User: The target is a GIY-YIG nuclease family protein from Boletales: MSSPVPYATALTPVQVPLGHFPIEVVQFWRGERAPGQPFPPHWAIFVRTAGSLGNYYHVLGNVDTFRVAIERNFQQTNGGAWRGTHTVGYVAPHHLAALESALYHVPVVRYDPSWNTQRWVHEAIRTLRSLNFFIHPEVTTARLQTQMACLLEAWENGEI
The starting nanobody, numbered sequentially, is: QVQLQESGGGLEQAGDSLRLSCAASGLTVDTYDMGWFRQAPGKEREFVAYIDVILGRNYYTNSVKGRFTISRDNAKNTVYLQMNSLKPEDTAVYYCARAREPFSSTSAEYYDYWGQGTQVTVSS

Computed backbone of the complex, before any changes:
Amino acid sequence: MSSPVPYATALTPVQVPLGHFPIEVVQFWRGERAPGQPFPPHWAIFVRTAGSLGNYYHVLGNVDTFRVAIERNFQQTNGGAWRGTHTVGYVAPHHLAALESALYHVPVVRYDPSWNTQRWVHEAIRTLRSLNFFIHPEVTTARLQTQMACLLEAWENGEI
Amino acid sequence: QVQLQESGGGLEQAGDSLRLSCAASGLTVDTYDMGWFRQAPGKEREFVAYIDVILGRNYYTNSVKGRFTISRDNAKNTVYLQMNSLKPEDTAVYYCARAREPFSSTSAEYYDYWGQGTQVTVSS
Repeated sequence: MSSPVPYATALTPVQVPLGHFPIEVVQFWRGERAPGQPFPPHWAIFVRTAGSLGNYYHVLGNVDTFRVAIERNFQQTNGGAWRGTHTVGYVAPHHLAALESALYHVPVVRYDPSWNTQRWVHEAIRTLRSLNFFIHPEVTTARLQTQMACLLEAWENGEI
Repeated sequence: QVQLQESGGGLEQAGDSLRLSCAASGLTVDTYDMGWFRQAPGKEREFVAYIDVILGRNYYTNSVKGRFTISRDNAKNTVYLQMNSLKPEDTAVYYCARAREPFSSTSAEYYDYWGQGTQVTVSS
């Protein structure tokens, strides 16, 4: 009998079919507005293609310059800025190009201080689901937000 | 408290090599993007290189591509700039800087902590 994870969770693990690529949401430290007041973590979508290797899809820049970026063949490591990863779905390798095209066209919002890379990821997931890529049904905006917060807390407590 | 201290500057001849070091305290160099900028007399501070903590990718201004290499040593908490094939136009004060957030741009405004600088002078 397997043990439960050592930290709180809001979503169940996704079972990825053999030969499919996991679709993950990964978050990174983003600095602080003031001591003890961290910015919300930077979120990205990572499609894991082999071991720790995969592709990042996210928004780079700031409120004035936000743009979608695709970064292929990068390692995802649990290094200094990493703050947790959650698998939200999967994609067959032959559908990767279509997934990339869909993500590239998810709109960015500029000149709105309330908009950030987490909002882009939520819209990206909604877009992928609407185009019939597999995203686990439990992955709603609220539950994903809670899951990523749980992962951040787990990282802070040394549990991941 | 965050501190960045550059070292390794000096007087060199065109064609020589030099390695700059940036020792960090109050932060770990694998938590933030780290960059090198330079400022020649009477000019604005300009981007030289940065190392991306998340992607592990190095970025360079065009005039130094193929000649300069940024790297880091996490055990020593230090960032390096290896400067090969130096040219007189490389003469400047070189500054180490910490990016405010990951995936920083080449603009100095995205960097929130700076070292004191180290002078590099290249004679022809």

Expert: All structures and outcomes here are computed predictions about the binding interface, not measurements.

User: What does Y32W+V53M+Y110H do to the binder?

Expert: It ranks far lower than the start. Originally, Tyr32 in CDR1 hydrogen-bonds to target Trp29, Val53 in CDR2 touches target Ala81, and Tyr110 in CDR3 hydrogen-bonds to target Asn62. The variant has no reliable pose, so contacts cannot identify the cause.

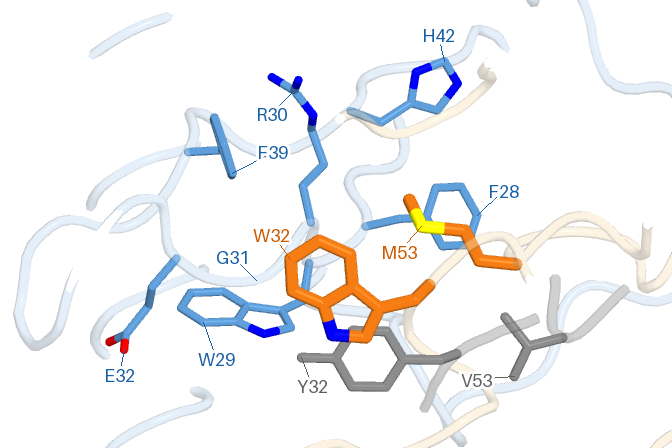
Y32W and V53M near target Trp29, Arg30 and Gly31, with old side chains gray, new ones orange and target residues blue. In every panel, a dashed line is a polar contact in that particular model; only those that persist from model to model count as bonds in the text.

User: What about V53R+L55I+P102A?

Expert: Predicted affinity rises sharply, making this the reference. Arg53 keeps the contact with target Ala81 and hydrogen-bonds to the backbone of target Trp29 and Arg30, which valine's side chain cannot do. Ile55, like leucine, rests against target Tyr56, Glu71 and Phe74. Ala102 in CDR3 gains a backbone hydrogen bond with target Arg30, plausibly using the amide hydrogen proline lacks. The credit cannot be divided among them.

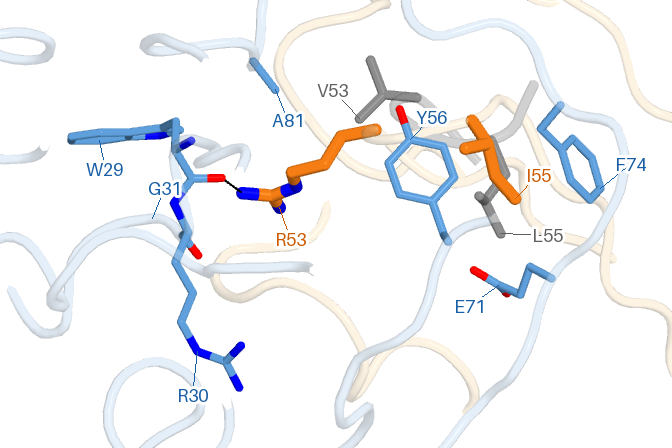
L55I and V53R with target Trp29, Arg30, Tyr56 and Phe74.

User: And R53V+I54L?

Expert: This is predicted to bind far worse, with no dependable pose. It removes Arg53's hydrogen-bonding group and reshapes Ile54, which fits against target Phe28, His42 and Tyr56. Either change could be responsible.

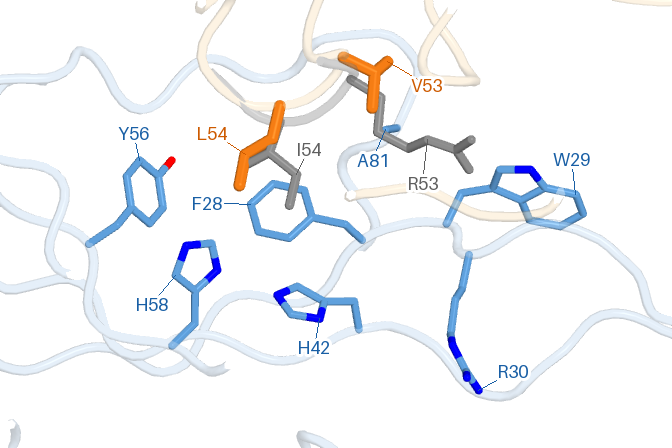
I54L and R53V with target Phe28, Trp29, His42 and Tyr56.

User: How does R53V+I55L+F103M fare?

Expert: It ranks far worse. Val53 still touches target Ala81 but loses the backbone hydrogen bonds, while Leu55 keeps its neighbors and adds target His58. Met103 in CDR3 retains phenylalanine's contacts with target His42 and Leu60, but not Gly61. Both designs restoring valine decline, which suggests Arg53 matters without isolating it.

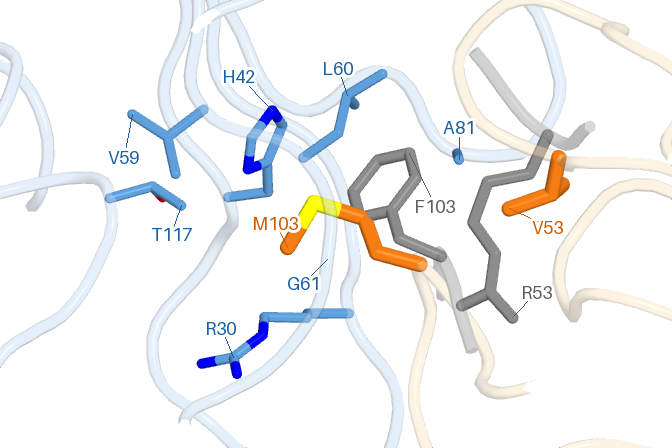
F103M and R53V with target His42, Leu60, Gly61 and Ala81.

User: What happens with E101G?

Expert: Predicted affinity falls steeply, and the pose becomes uncertain. Glu101 in CDR3 forms a salt bridge with target Arg30 and lies against target Phe39, so this reference may depend on those contacts.

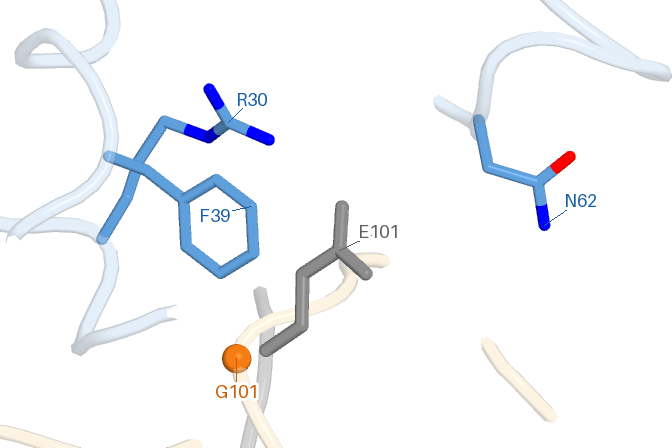
E101G with target Arg30, Phe39 and Asn62.

User: What about I54H+I55Q?

Expert: The pair is predicted to be highly damaging, leaving no trustworthy pose. These isoleucines cover a largely aromatic target patch including Phe28, Tyr56 and Phe74, which probably suits polar replacements poorly.

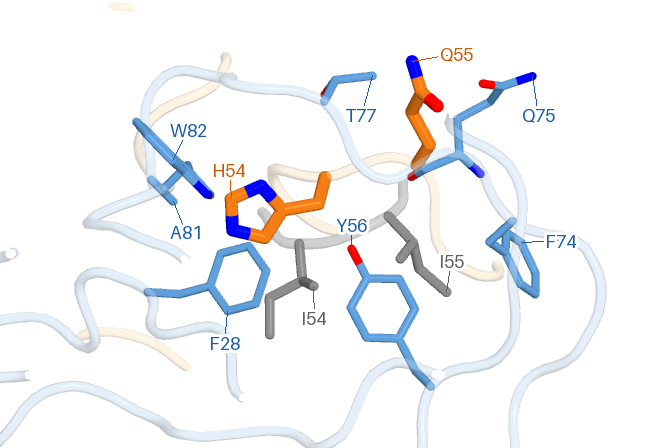
I54H and I55Q, laid onto the earlier pose, with target Phe28, Tyr56 and Phe74.

User: And R57S+Y110K?

Expert: It ranks lower. In CDR2, Arg57's salt bridge with target Glu71 becomes a hydrogen bond from serine. Tyr110 only grazes target Asn62 in this reference, and lysine makes no lasting contact. The lost charge pair is a plausible cause, though untested alone.

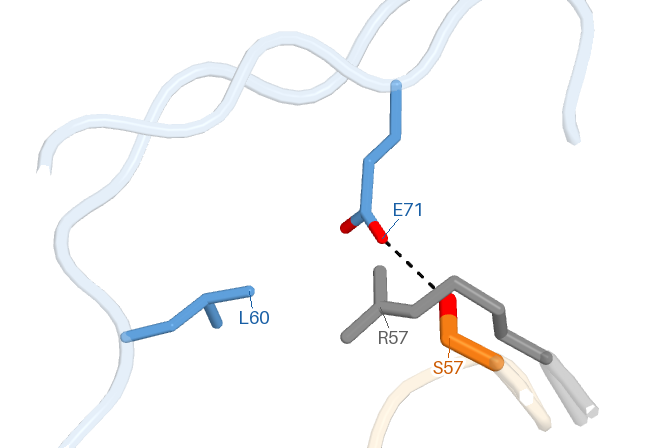
R57S with target Leu60 and Glu71.

User: What does D52S do?

Expert: It is predicted to bind much worse, with no reliable pose. Asp52 in CDR2 sits near the like-charged target Glu71, so removing it might seem helpful. The contacts do not explain this result.

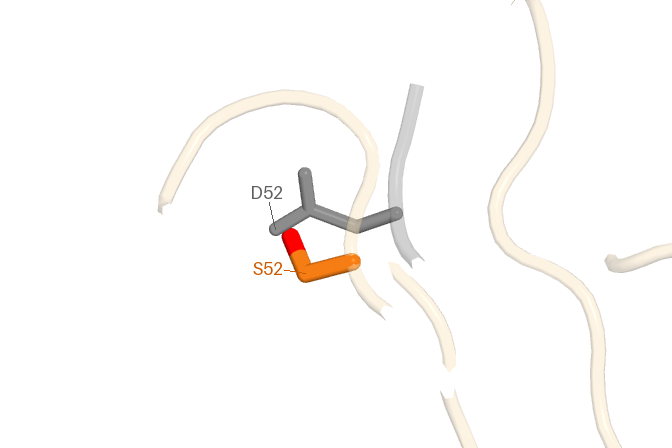
D52S, with no target residue close enough to draw.

User: How about S104E+Y110D?

Expert: This ranks higher and becomes the reference. Both original CDR3 residues merely brush target Asn62. Glu104 reaches target Leu60 and forms a salt bridge with target Arg67, despite nearby Glu71, while Asp110 hydrogen-bonds to Asn62. Together these seem to outweigh the losses elsewhere, including the bonds from binder Arg53 and Glu101 to target Arg30.

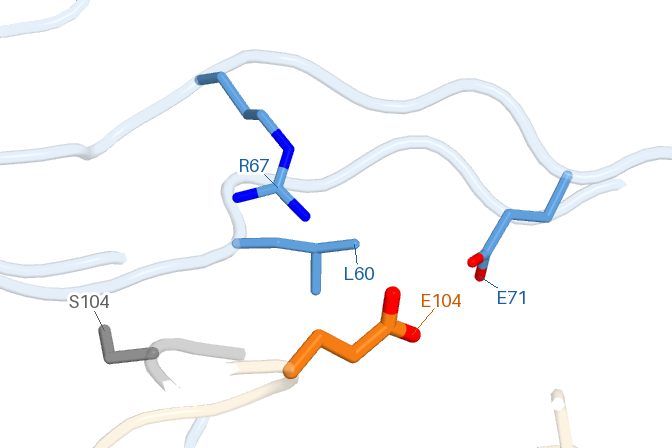
S104E with target Leu60, Arg67 and Glu71, the old binder laid onto the new pose.

User: What about Y32S+R57G+D110S?

Expert: It ranks far lower and cannot be placed with confidence. The substitutions remove Tyr32's ring from target Trp29 and Gly31, Arg57's charge from target Glu71, and Asp110's carboxylate from target Asn62. Their separate costs are unknown.

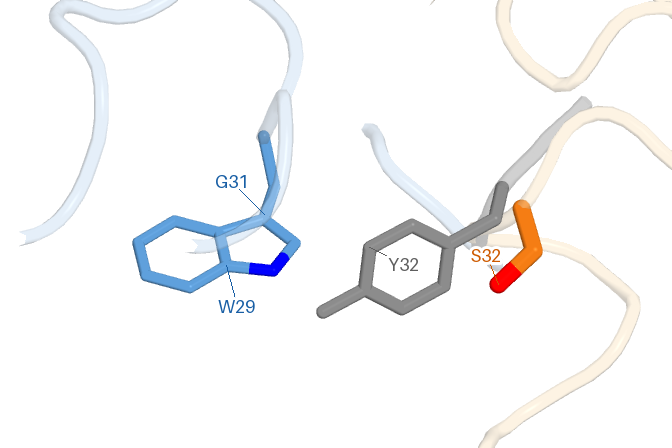
Y32S with target Trp29 and Gly31.

User: And T31A?

Expert: It is predicted to be tolerated, with no gain, so the reference stays. Alanine at this CDR1 position touches target Gly80 as threonine does, although binder Asp30 loses that contact. The hydroxyl seems dispensable here.

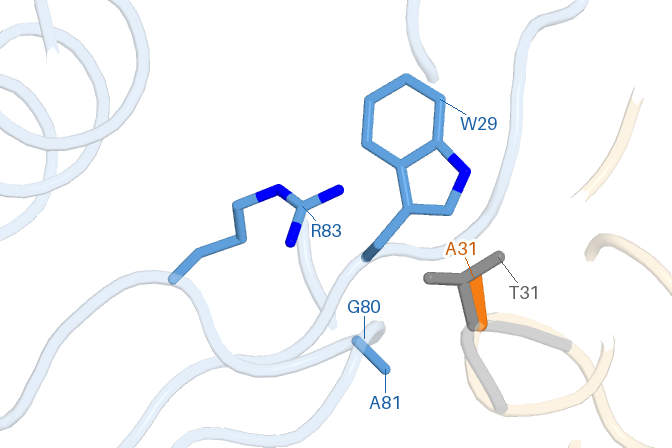
T31A with target Trp29, Gly80 and Ala81.

User: What does D110E change?

Expert: Predicted affinity holds about level, and Asp110 stays. The longer glutamate loses the hydrogen bond to target Asn62, while binder Arg57 gains contact with target Phe74. That bond appears not to be essential.

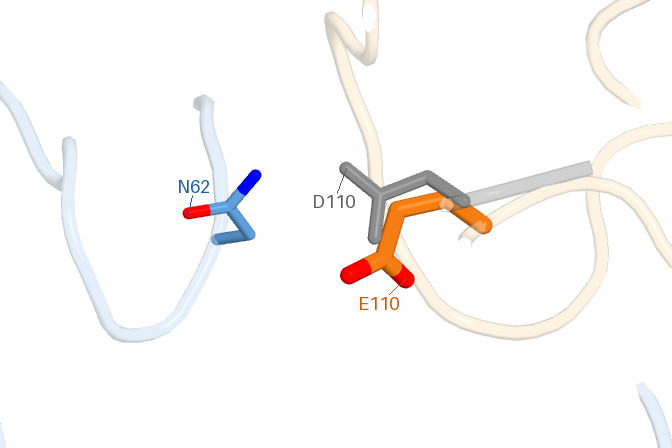
D110E with target Asn62.

User: How does Y32W+Y50D+E104L do?

Expert: It ranks much worse. Trp32 still lies against target Trp29 and Gly31 but loses tyrosine's hydrogen bond, and Leu104 cannot form the salt bridge with target Arg67. Position 50 in CDR2 has no persistent target contact either way, though aspartate could disturb the binder itself. Any of these may contribute.

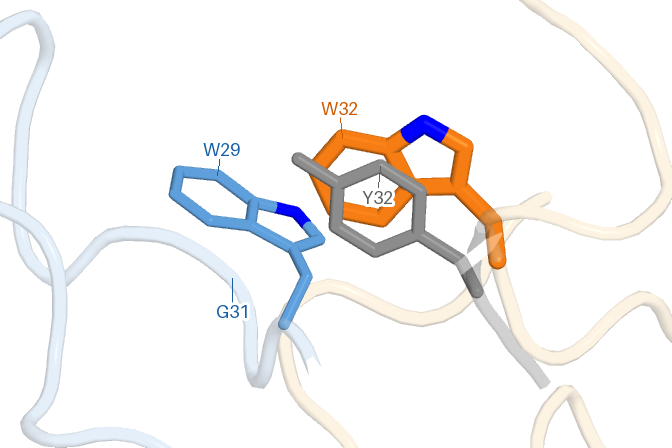
Y32W with target Trp29 and Gly31.

User: What about R100F?

Expert: It ranks about the same and is not kept. Arg100 in CDR3 hardly reaches target Arg30, whereas phenylalanine settles against target Phe39, and binder Glu101 regains its salt bridge. Added contacts need not improve the prediction.

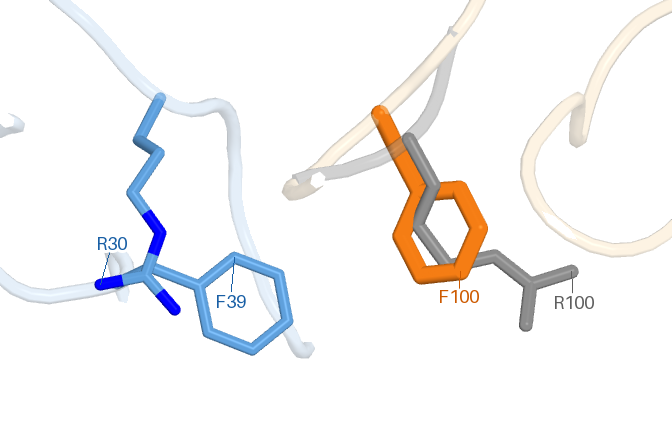
R100F with target Arg30 and Phe39.

User: What does E101G do on this reference?

Expert: It is predicted to be advantageous and becomes the reference. Here Glu101 touches target Arg30 and Phe39 without a salt bridge. Gly101 hydrogen-bonds to Arg30 through its backbone, binder Arg100 takes up Phe39, and binder Thr31 bonds to target Gly80's backbone. Unlike before, there is no salt bridge to lose, which may explain the reversal.

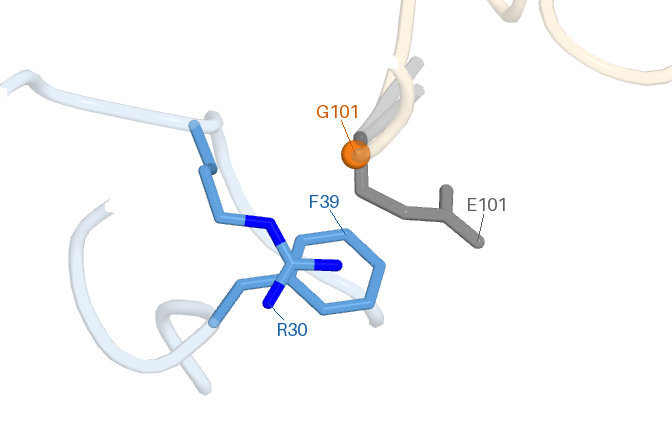
E101G with target Arg30 and Phe39.

User: And T31A+G101E+E104S?

Expert: Predicted affinity falls. Ala31 loses the hydrogen bond to target Gly80 and the contact with target Trp29. Glu101 keeps only part of glycine's backbone bonding to target Arg30, and Ser104 touches target Leu60 but gives up the Arg67 salt bridge. The loss may be shared.

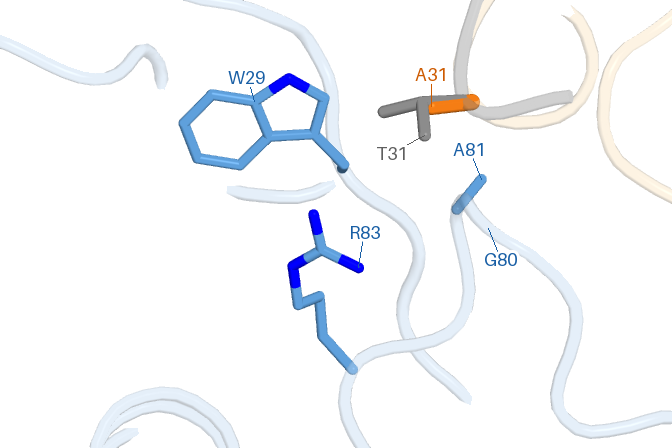
T31A with target Trp29, Gly80 and Ala81.

User: Which design is best overall, and what does this target want?

Expert: The best carries V53R+L55I+E101G+P102A+S104E+Y110D and ranks far above the start, with a confidently predicted interface: QVQLQESGGGLEQAGDSLRLSCAASGLTVDTYDMGWFRQAPGKEREFVAYIDRIIGRNYYTNSVKGRFTISRDNAKNTVYLQMNSLKPEDTAVYYCARARGAFESTSAEDYDYWGQGTQVTVSS

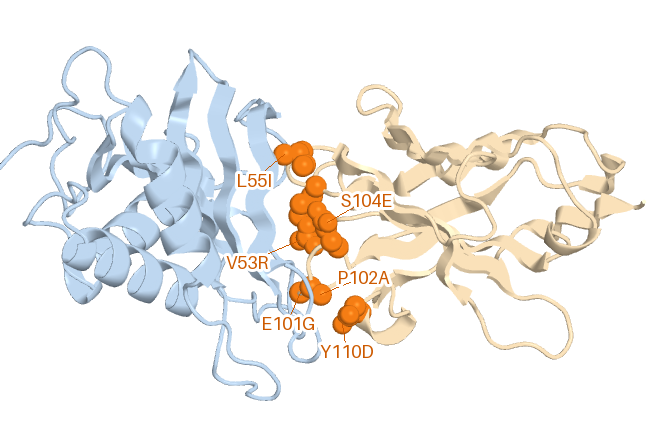
The final complex, with the target pale blue, the binder pale orange and changed side chains as orange spheres.

The predictions favor hydrogen bonding to the target's Trp29 and Arg30, supplied by the binder's Tyr32, the long Arg53 side chain and the backbone of Gly101 beside Ala102. They favor hydrophobic Ile54, Ile55 and Phe103 over the target's Phe28, His42, Tyr56 and Phe74. They also favor complementary charges, with binder Arg57 facing target Glu71 and binder Glu104 facing target Arg67. Binder positions 31, 100 and 110 appear more forgiving. Much of this is inferred from combined substitutions.

The predictions argue against polar residues at binder positions 54 and 55 together, reverting Arg53, replacing Tyr32, swapping Asp52 for serine, or breaking the salt bridges. Glycine at 101 is favored only in the background with Glu104 and Asp110, so a substitution's value can depend on the rest of the design.